# Reshaping a minibinder's interface with the FeoB G domain

The starting design was an 87-residue helical minibinder, modelled with its third helix lying against the G domain of FeoB, the ferrous iron transporter of *Campylobacter jejuni*. Every structure and outcome described here was computed rather than measured.

Target sequence: KIKIALVGQPNVGKSLLINALCKANMKVGNFSGVTIEKASAKTFYKNYEFEVIDLPGTYSLDGYSEEEKITRHFLNQNDYDVIVNVLDATNLERNLILSAELLSLNKKMLLALNMCDEAKKEGIELDTSILSQEFQSQVVEISAKTKENLELLLQKIIILFES

Starting binder sequence: MTKDEKYKKEMLELLKFAKKIKDEKDEKKKEKLKKKFLKKSGKFLKRLSKDKGKTAQRIFVRLIILRGMVEKNLVTDELIDRFTKRL

The predicted pose of the binder on its target:
């Protein structure tokens, strides 16, 4: 069983990704002591059960909003195995700040780079090997909308979990 | 001086600038320095965004992060050291 902390800024396609990975197997509740929605879902791939914990969208771990406090508190615990940081490739400047903050947690982390086809149309081309080197993390280009590379994402998560 | 060497020199100057801002105790002076840093580094970021070379892309990623950390007062000596290495 692999527990995934799914982290990203608002509107990066996190919810669409969860639906694509887990389909109708969603559970919804609240984080402890607040009315902020906690969603988790399960999926199976090869001989692994994955639990995907959808953390509130946040721009920074160092903010004062309830969403930021909940995400920071959860990530400082050990109740997950890996971090999957979902990035919007069309807005790397904002998204990479959060990624850099996540790197400082010294947890197993993978970068899921979403919206790459839109970014290419806008003239944004970044060699993912550079991101992988700078974050010492695997980078997987995905499309939550078209479901491109979602199986590859799950394969990379298994590799990260067993490393 | 090559284009890559010019990029590296410019990034090193901005890292020194970020350290000066981190160490500044006067809040009014610090905010003035932050504005100057973000303006100068923004012009550099735009130039880097047009260059597909590996050196330019590495500096581009580091500069995005550095700009955000300067803006939020999150720069540390560890960050500066890490971004200075392997330019």
């Amino acid at each position: 069983k692999i527990k995934i902390a799914l982290v990203g800024q608002p509107n990066v396609g996190k919810s669409l990704l969860i639906n694509a990975l887990c389909k109708a197997n969603m559970k919804v509740g609240n984080f402890s002591g607040v009315t902020i929605e906690k969603a988790s879902a399960k999926t199976f791939y090869k001989n692994y059960e994955f639990e995907v914990i959808d953390l509130p969208g946040t721009y920074s771990l160092d903010g004062y909003s309830e969403e930021e406090k909940i995400t920071r508190h959860f990530l400082n615990q050990n109740d997950y195995d890996v971090i999957v940081n979902v990035l919007d490739a069309t807005n790397l400047e904002r998204n990479l700040i959060l990624s850099a903050e996540l790197l400082s947690l010294n947890k197993k982390m993978l970068l899921a780079l979403n919206m790459c086809d839109e970014a290419k149309k806008e003239g944004i081309e970044l060699d993912t090997s550079i991101l992988s080197q700078e974050f010492q993390s695997q980078v997987v280009e995905i499309s939550a909308k078209t479901k491109e590379n979602l199986e590859l994402l799950l394969q990379k998560i298994i590799i990260l979990f067993e490393s | 001086m090559t284009k890559d060497e010019k990029y590296k020199k410019e990034m090193l100057e901005l890292l020194k600038f970020a350290k000066k801002i981190k160490d500044e105790k006067d809040e009014k002076k610090k905010e003035k320095l932050k504005k100057k840093f973000l303006k100068k580094s923004g012009k550099f970021l735009k130039r880097l965004s047009k260059d597909k070379g590996k050196t330019a892309q590495r500096i581009f990623v580091r500069l995005i992060i550095l700009r955000g950390m300067v803006e939020k007062n999150l720069v540390t000596d560890e960050l500066i050291d890490r971004f200075t290495k392997r330019l």

The binder's Val61, Ile64, Ile65 and Met69 covered a largely hydrophobic target patch that included Leu96, Ala100, Leu126, Leu131 and Phe135. Around it, binder Lys52, Lys54, Arg62 and Arg67 formed salt bridges with target Glu125, Asp127, Glu134 and Glu93, respectively. Each round mutated the running best binder, initially this design, and mutations were carried forward only if the variant outperformed it.

## Round 1: p.Ile64Lys and p.Ile65Ala

In helix 3, Ile64 had rested against target Glu93 and Leu96, and Ile65 against target Ala100 and Phe135. Replacing both was predicted to be very harmful. The variant could not be placed reliably, plausibly because lysine brought charge into a hydrophobic patch while alanine left a gap.

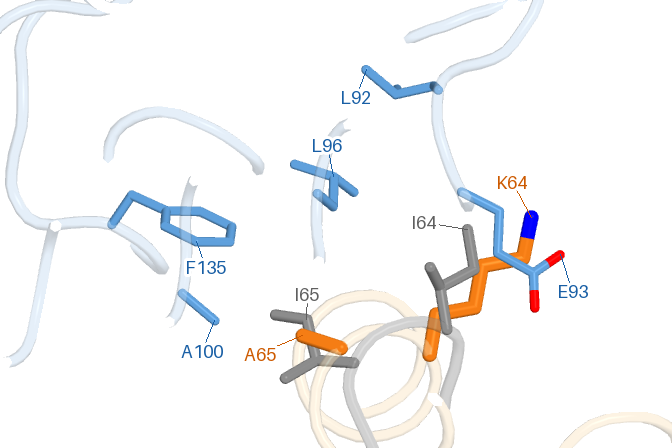
Mutations p.Ile64Lys and p.Ile65Ala, with old side chains in gray, new ones in orange and target residues, including Leu96, Ala100 and Phe135, in blue. In every panel, a dashed line is a polar contact in that particular model; the text counts only contacts that most of the models share.

## Round 2: p.Gln57Ile and p.Arg82Val

Gln57, in helix 3, had hydrogen-bonded to the target backbone at Glu125 and Asp127 and touched target Leu126 and Ile130. Arg82, in helix 4, had only grazed target Leu103 and Glu134. Predicted binding was greatly reduced, and no dependable pose emerged. Isoleucine cannot make glutamine's hydrogen bonds, a possible cause, although Val82 may have contributed.

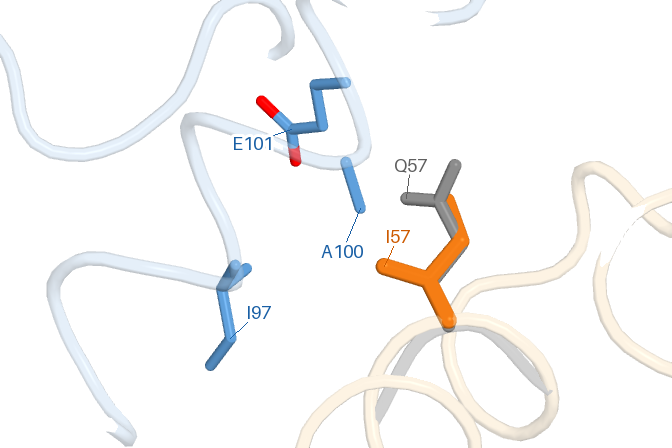
Mutation p.Gln57Ile with target Ile97, Ala100 and Glu101, the old binder overlaid on the new pose.

## Round 3: p.Leu45Lys, p.Lys52Trp and p.Lys54Arg

Leu45, in helix 2, had brushed target Glu93, while loop residue Lys52 and nearby Lys54 had paired with target Glu125 and Asp127. Predicted binding was essentially unchanged. Lys45 formed a salt bridge with target Glu93, Trp52 lay along target Gly123 to Glu125, and Arg54 kept its bridge and hydrogen-bonded to target Ser129. Losing the Lys52 bridge and Ile65's contact with target Ala100 may have offset these gains.

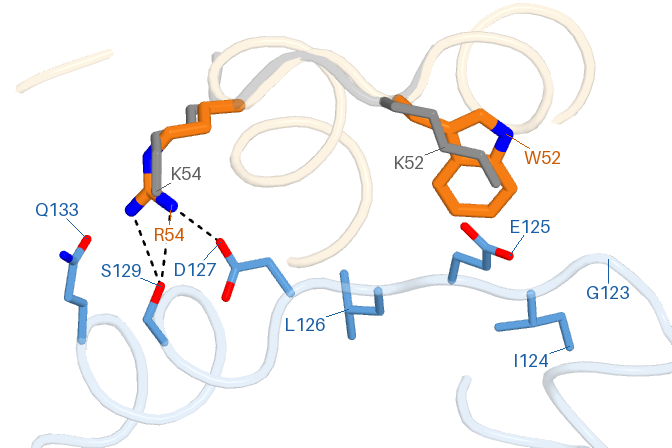
Mutations p.Lys52Trp and p.Lys54Arg beside target Gly123 to Asp127 and Ser129.

## Round 4: p.Gln57Tyr and p.Arg62Asn

Gln57 had held the backbone of the target loop, and Arg62 had paired with target Glu134. The variant severely underperformed in silico, and its placement was uncertain. Tyrosine may have been too bulky beside the loop, and the short, neutral asparagine could not supply a salt bridge.

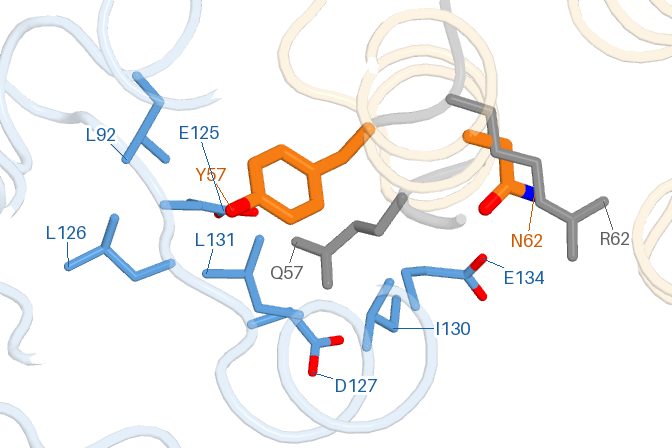
Mutations p.Gln57Tyr and p.Arg62Asn near target Glu125, Asp127 and Glu134.

## Round 5: p.Gln57Arg, p.Arg58Ile and p.Arg67Asn

Beside the loop-binding Gln57, Arg58 had skimmed target Ile130 and Glu134; farther along, Arg67 had bridged to target Glu93. Together the mutations were expected to reduce affinity. Ile58 settled against target Ile130, but Arg57 scarcely reached that residue and Asn67 had no lasting partner. The lost hydrogen bonds and salt bridge probably outweighed the new packing.

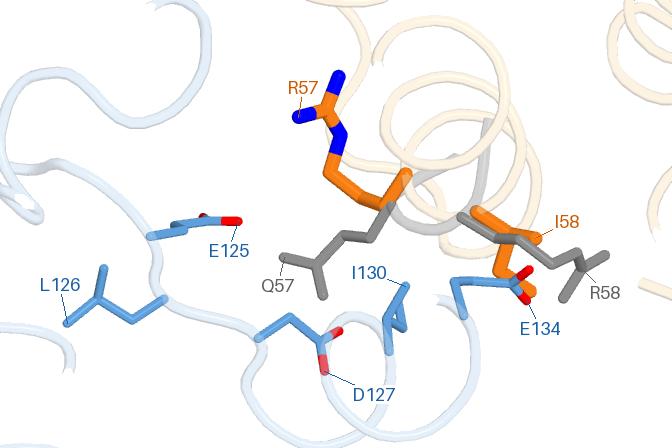
Mutations p.Gln57Arg and p.Arg58Ile near target Glu125, Asp127 and Ile130.

## Round 6: p.Lys54Tyr and p.Ile65Val

Lys54 had paired with target Asp127, and Ile65 had touched target Ala100 and Phe135. The changes were predicted to be harmless, without being helpful. Tyr54 met target Ile130 and hydrogen-bonded to target Gln133, while the shorter Val65 retained only Ala100. Binder positions 52, 54 and 67 lost their salt bridges, for which new contacts apparently compensated.

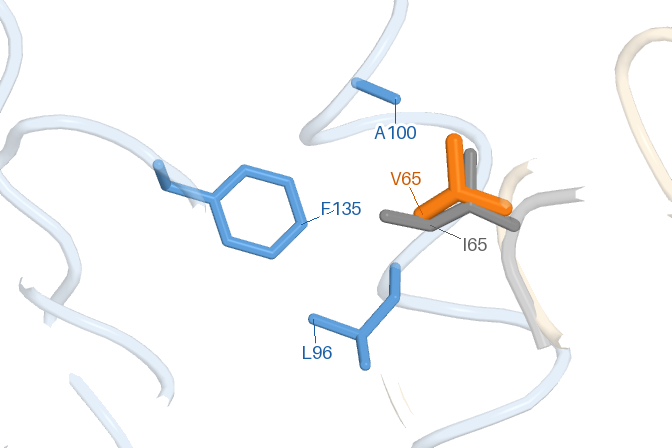
Mutation p.Ile65Val among target Leu96, Ala100 and Phe135.

## Round 7: p.Lys72Thr and p.Arg82Phe

Lys72, late in helix 3, had leaned on target Ile97, and Arg82 had lightly touched target Leu103 and Glu134. This pair was expected to hurt binding. The modelled arrangement was too uncertain for contacts to explain why.

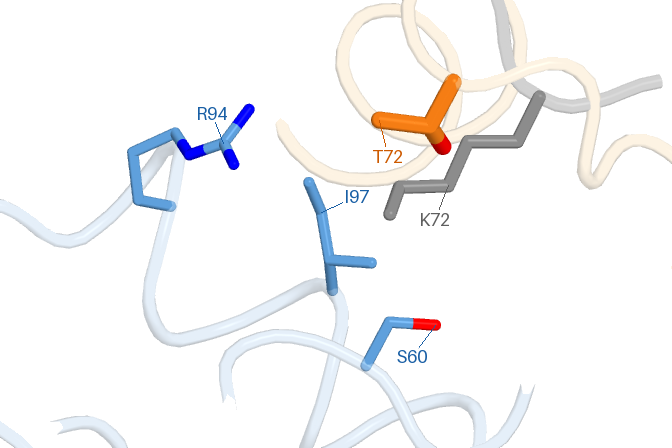
Mutation p.Lys72Thr with target Ser60, Arg94 and Ile97.

## Round 8: p.Arg58Lys and p.Lys72Thr

Arg58 had made glancing contact with target Ile130 and Glu134, while Lys72 had met target Ile97. The variant performed about as well as the running best in silico. Lys58 stayed peripheral, and Thr72 touched target Asp62 and Glu101. Tolerance of threonine here suggested that Phe82 had been the larger problem in round 7.

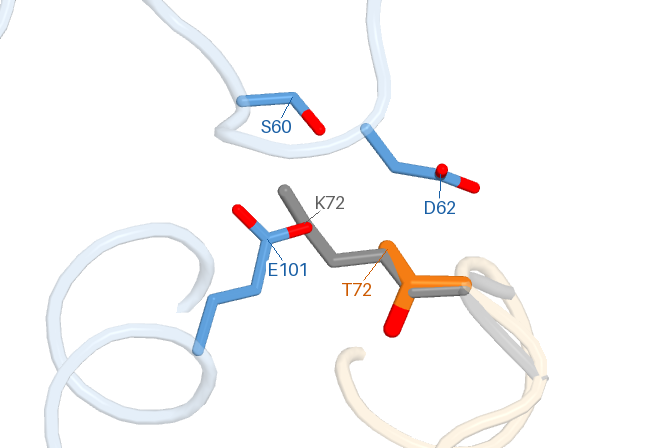
Mutation p.Lys72Thr with target Ser60, Asp62 and Glu101, the old binder overlaid on the new pose.

## Round 9: p.Val61Ile, p.Glu71Arg and p.Lys72Thr

Val61 had nestled among target Leu126, Leu131 and Glu134, Glu71 had lacked a steady partner, and Lys72 had touched target Ile97. No appreciable change in affinity was predicted. Ile61 additionally reached target Ile130, and Arg71 bridged to target Glu93. However, Thr72 lost touch with the target and Gln57 lost part of its hold on the loop, perhaps cancelling the gains.

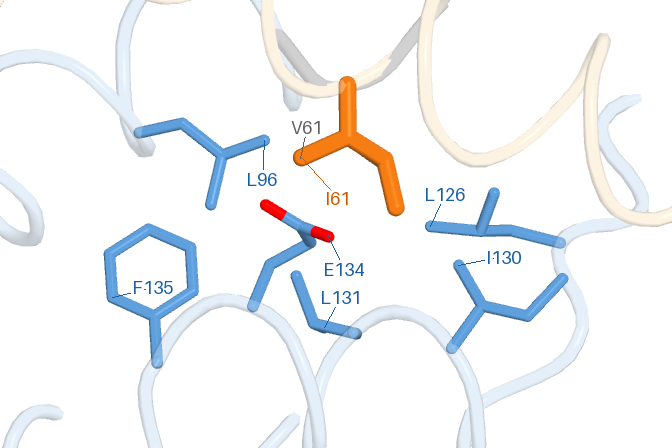
Mutation p.Val61Ile among target Leu126, Ile130, Leu131 and Glu134.

## Round 10: p.Lys32Glu, p.Leu74Val and p.Val75Ile

Lys32 in helix 2 and Val75 in a loop had made no persistent target contact, and Leu74 had just grazed target Asp62 and Glu101. Predicted binding stayed about the same. None of the replacements engaged the target, which probably explained the neutral result despite some contact shifts elsewhere.

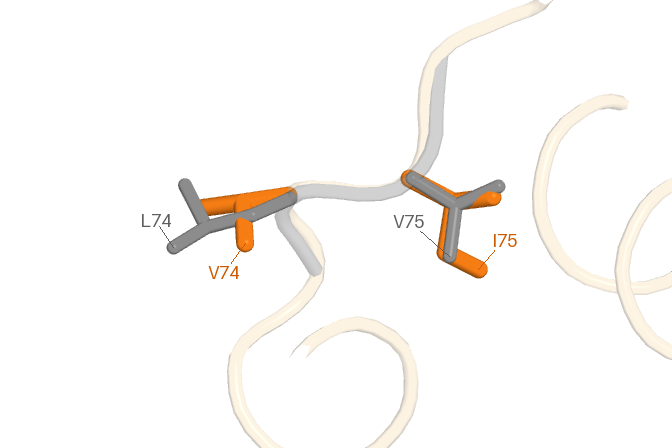
Mutations p.Leu74Val and p.Val75Ile, the old binder overlaid on the new pose, with no target residue near enough to draw.

## Round 11: p.Met69Tyr and p.Glu71Arg

In helix 3, Met69 had rested on target Ala100, whereas Glu71 had no stable contact. The variant strongly outperformed the starting design in silico and became the running best. Tyr69 lay against target Ser104, and Arg71 brushed target Ile97 and Glu101. Binder Phe60, Val61 and Ile65 gained contacts with target Glu93, Phe135 and Leu103, respectively, although some packing and the Arg67 salt bridge disappeared.

The aromatic ring may have reseated the helix, while arginine may have suited the acidic surroundings better than glutamate. Arg71 had brought no net gain in round 9, which pointed toward Tyr69, but neither mutation was tested alone.

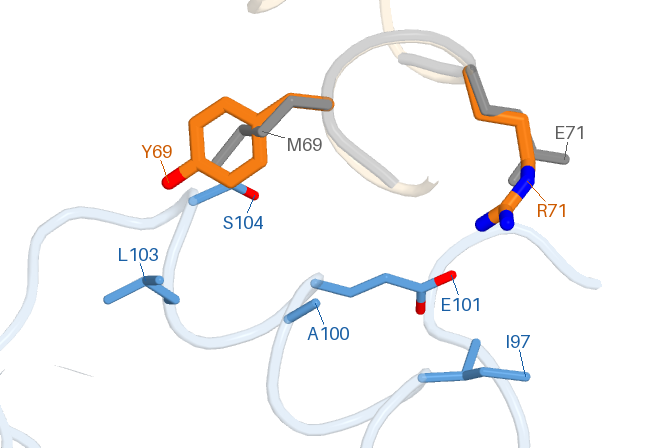
Mutations p.Met69Tyr and p.Glu71Arg with target Ile97, Ala100, Glu101 and Ser104, the old binder overlaid on the new pose.

## Round 12: p.Arg62Gln and p.Arg86Asn

Arg62 had formed a salt bridge with target Glu134, while Arg86 in helix 4 had no regular partner. The mutations were expected to enhance affinity, and both were kept. Gln62 hydrogen-bonded to target Glu134, Asn86 to target Gln133 and Glu134, and binder Arg58 to Gln133 as well. This network plausibly more than repaid the lost bridge.

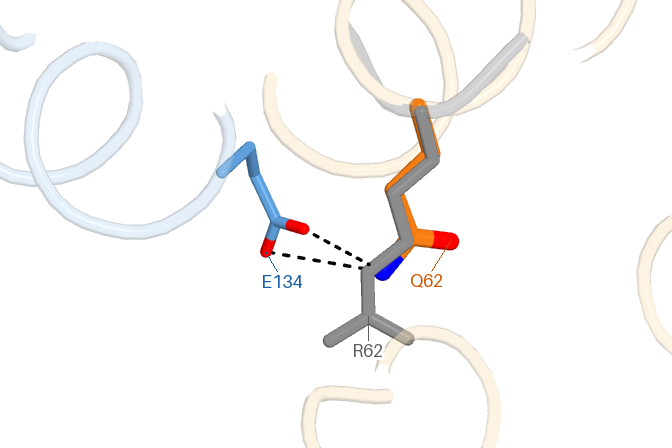
Mutation p.Arg62Gln beside target Glu134.

## Round 13: p.Gln57Asn and p.Arg82His

Gln57 still bonded to the target backbone at Glu125 and Asp127, and Arg82 now rested against target Gln136. Replacing them sharply reduced predicted binding and left no trustworthy pose. Asparagine keeps the amide but is one carbon shorter, so reach may have mattered; losing Arg82 was another possible cause.

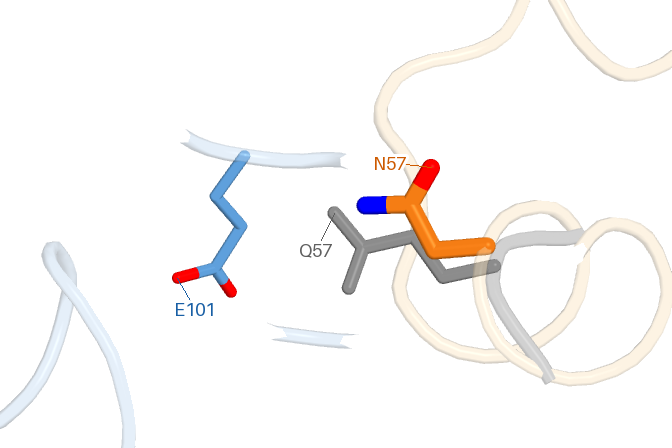
Mutation p.Gln57Asn with target Glu101, the old binder overlaid on the new pose.

## Round 14: p.Gln62Thr and p.Ile64Asn

Gln62 had hydrogen-bonded to target Glu134, and Ile64 had covered target Glu93, Leu96 and Ile97. These substitutions were expected to hurt binding badly. No convincing placement was found. As in round 1, a polar side chain at position 64 probably suited the hydrophobic patch poorly, and threonine may have been too short to replace glutamine.

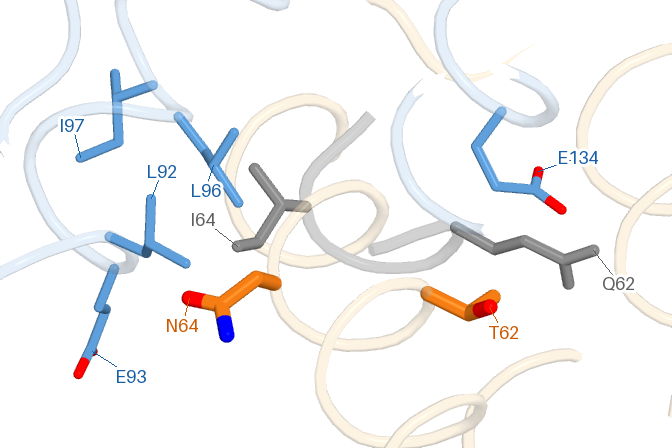
Mutations p.Ile64Asn and p.Gln62Thr near target Glu93, Leu96, Ile97 and Glu134.

## Round 15: p.Lys52Ser, p.Gly68Val and p.Thr76Ile

Lys52 had by now hydrogen-bonded to the backbone of target Gly123; Gly68 in helix 3 and loop residue Thr76 had no consistent contacts. Predicted binding improved, and all three mutations were retained. Val68 fitted against target Ile97, Ala100 and Glu101, and binder Lys72 reached target Asp62. Ser52 merely skimmed target Glu125, and Ile76 stayed unengaged. Filling the space beside glycine was the likeliest explanation, though it was not tested separately.

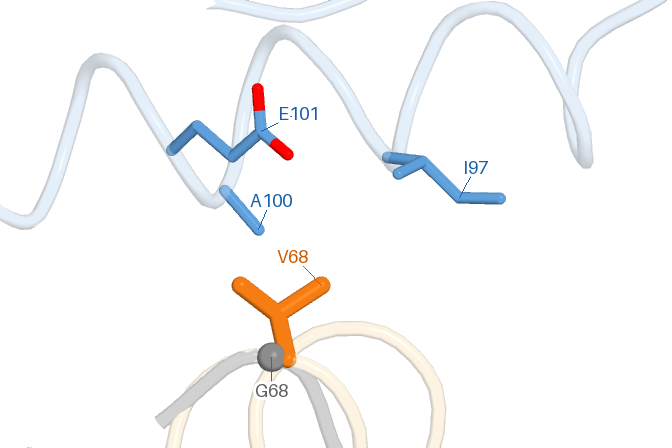
Mutation p.Gly68Val facing target Ile97, Ala100 and Glu101.

## The resulting design

The round 15 variant was the best overall and far outperformed the starting design in silico. It carried p.Lys52Ser, p.Arg62Gln, p.Gly68Val, p.Met69Tyr, p.Glu71Arg, p.Thr76Ile and p.Arg86Asn, and its interface was predicted with confidence.

Final binder sequence: MTKDEKYKKEMLELLKFAKKIKDEKDEKKKEKLKKKFLKKSGKFLKRLSKDSGKTAQRIFVQLIILRVYVRKNLVIDELIDRFTKNL

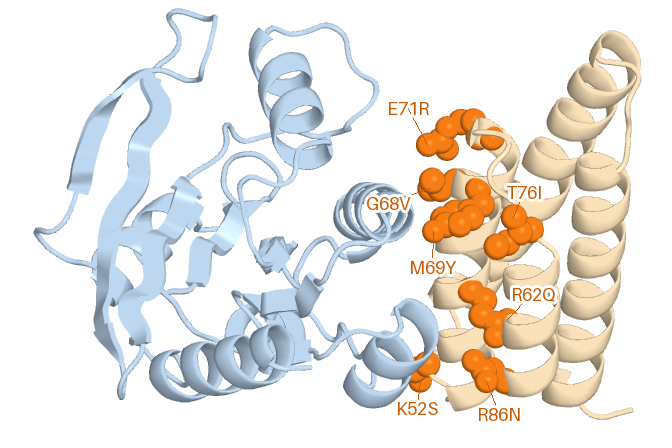
The final complex, with the target in pale blue, the binder in pale orange and side chains that differ from the start as orange spheres.

## What this target wants from a binder

The predictions favored a hydrophobic face on helix 3, with binder Val61, Ile64, Ile65 and Val68 covering target Leu96, Ile97, Ala100, Leu103, Leu131 and Phe135, flanked by the binder's aromatic Phe60 and Tyr69. Variants exchanging valine and isoleucine at position 61 or 65 were tolerated.

At the rim, they favored polar side chains of suitable reach: Gln57 for the target loop backbone, a positive residue at 54 for target Asp127 (though tyrosine was tolerated), Arg58 and the amides Gln62 and Asn86 around target Gln133 and Glu134, and Arg82 beside target Gln136.

The predictions argued against polar or charged residues at binder position 64 and against replacing Gln57 or Arg82, although each such mutation was only tested alongside others. Variants that added salt bridges to target Glu93 showed no net predicted gain; those that improved combined extended packing with well-placed hydrogen bonds.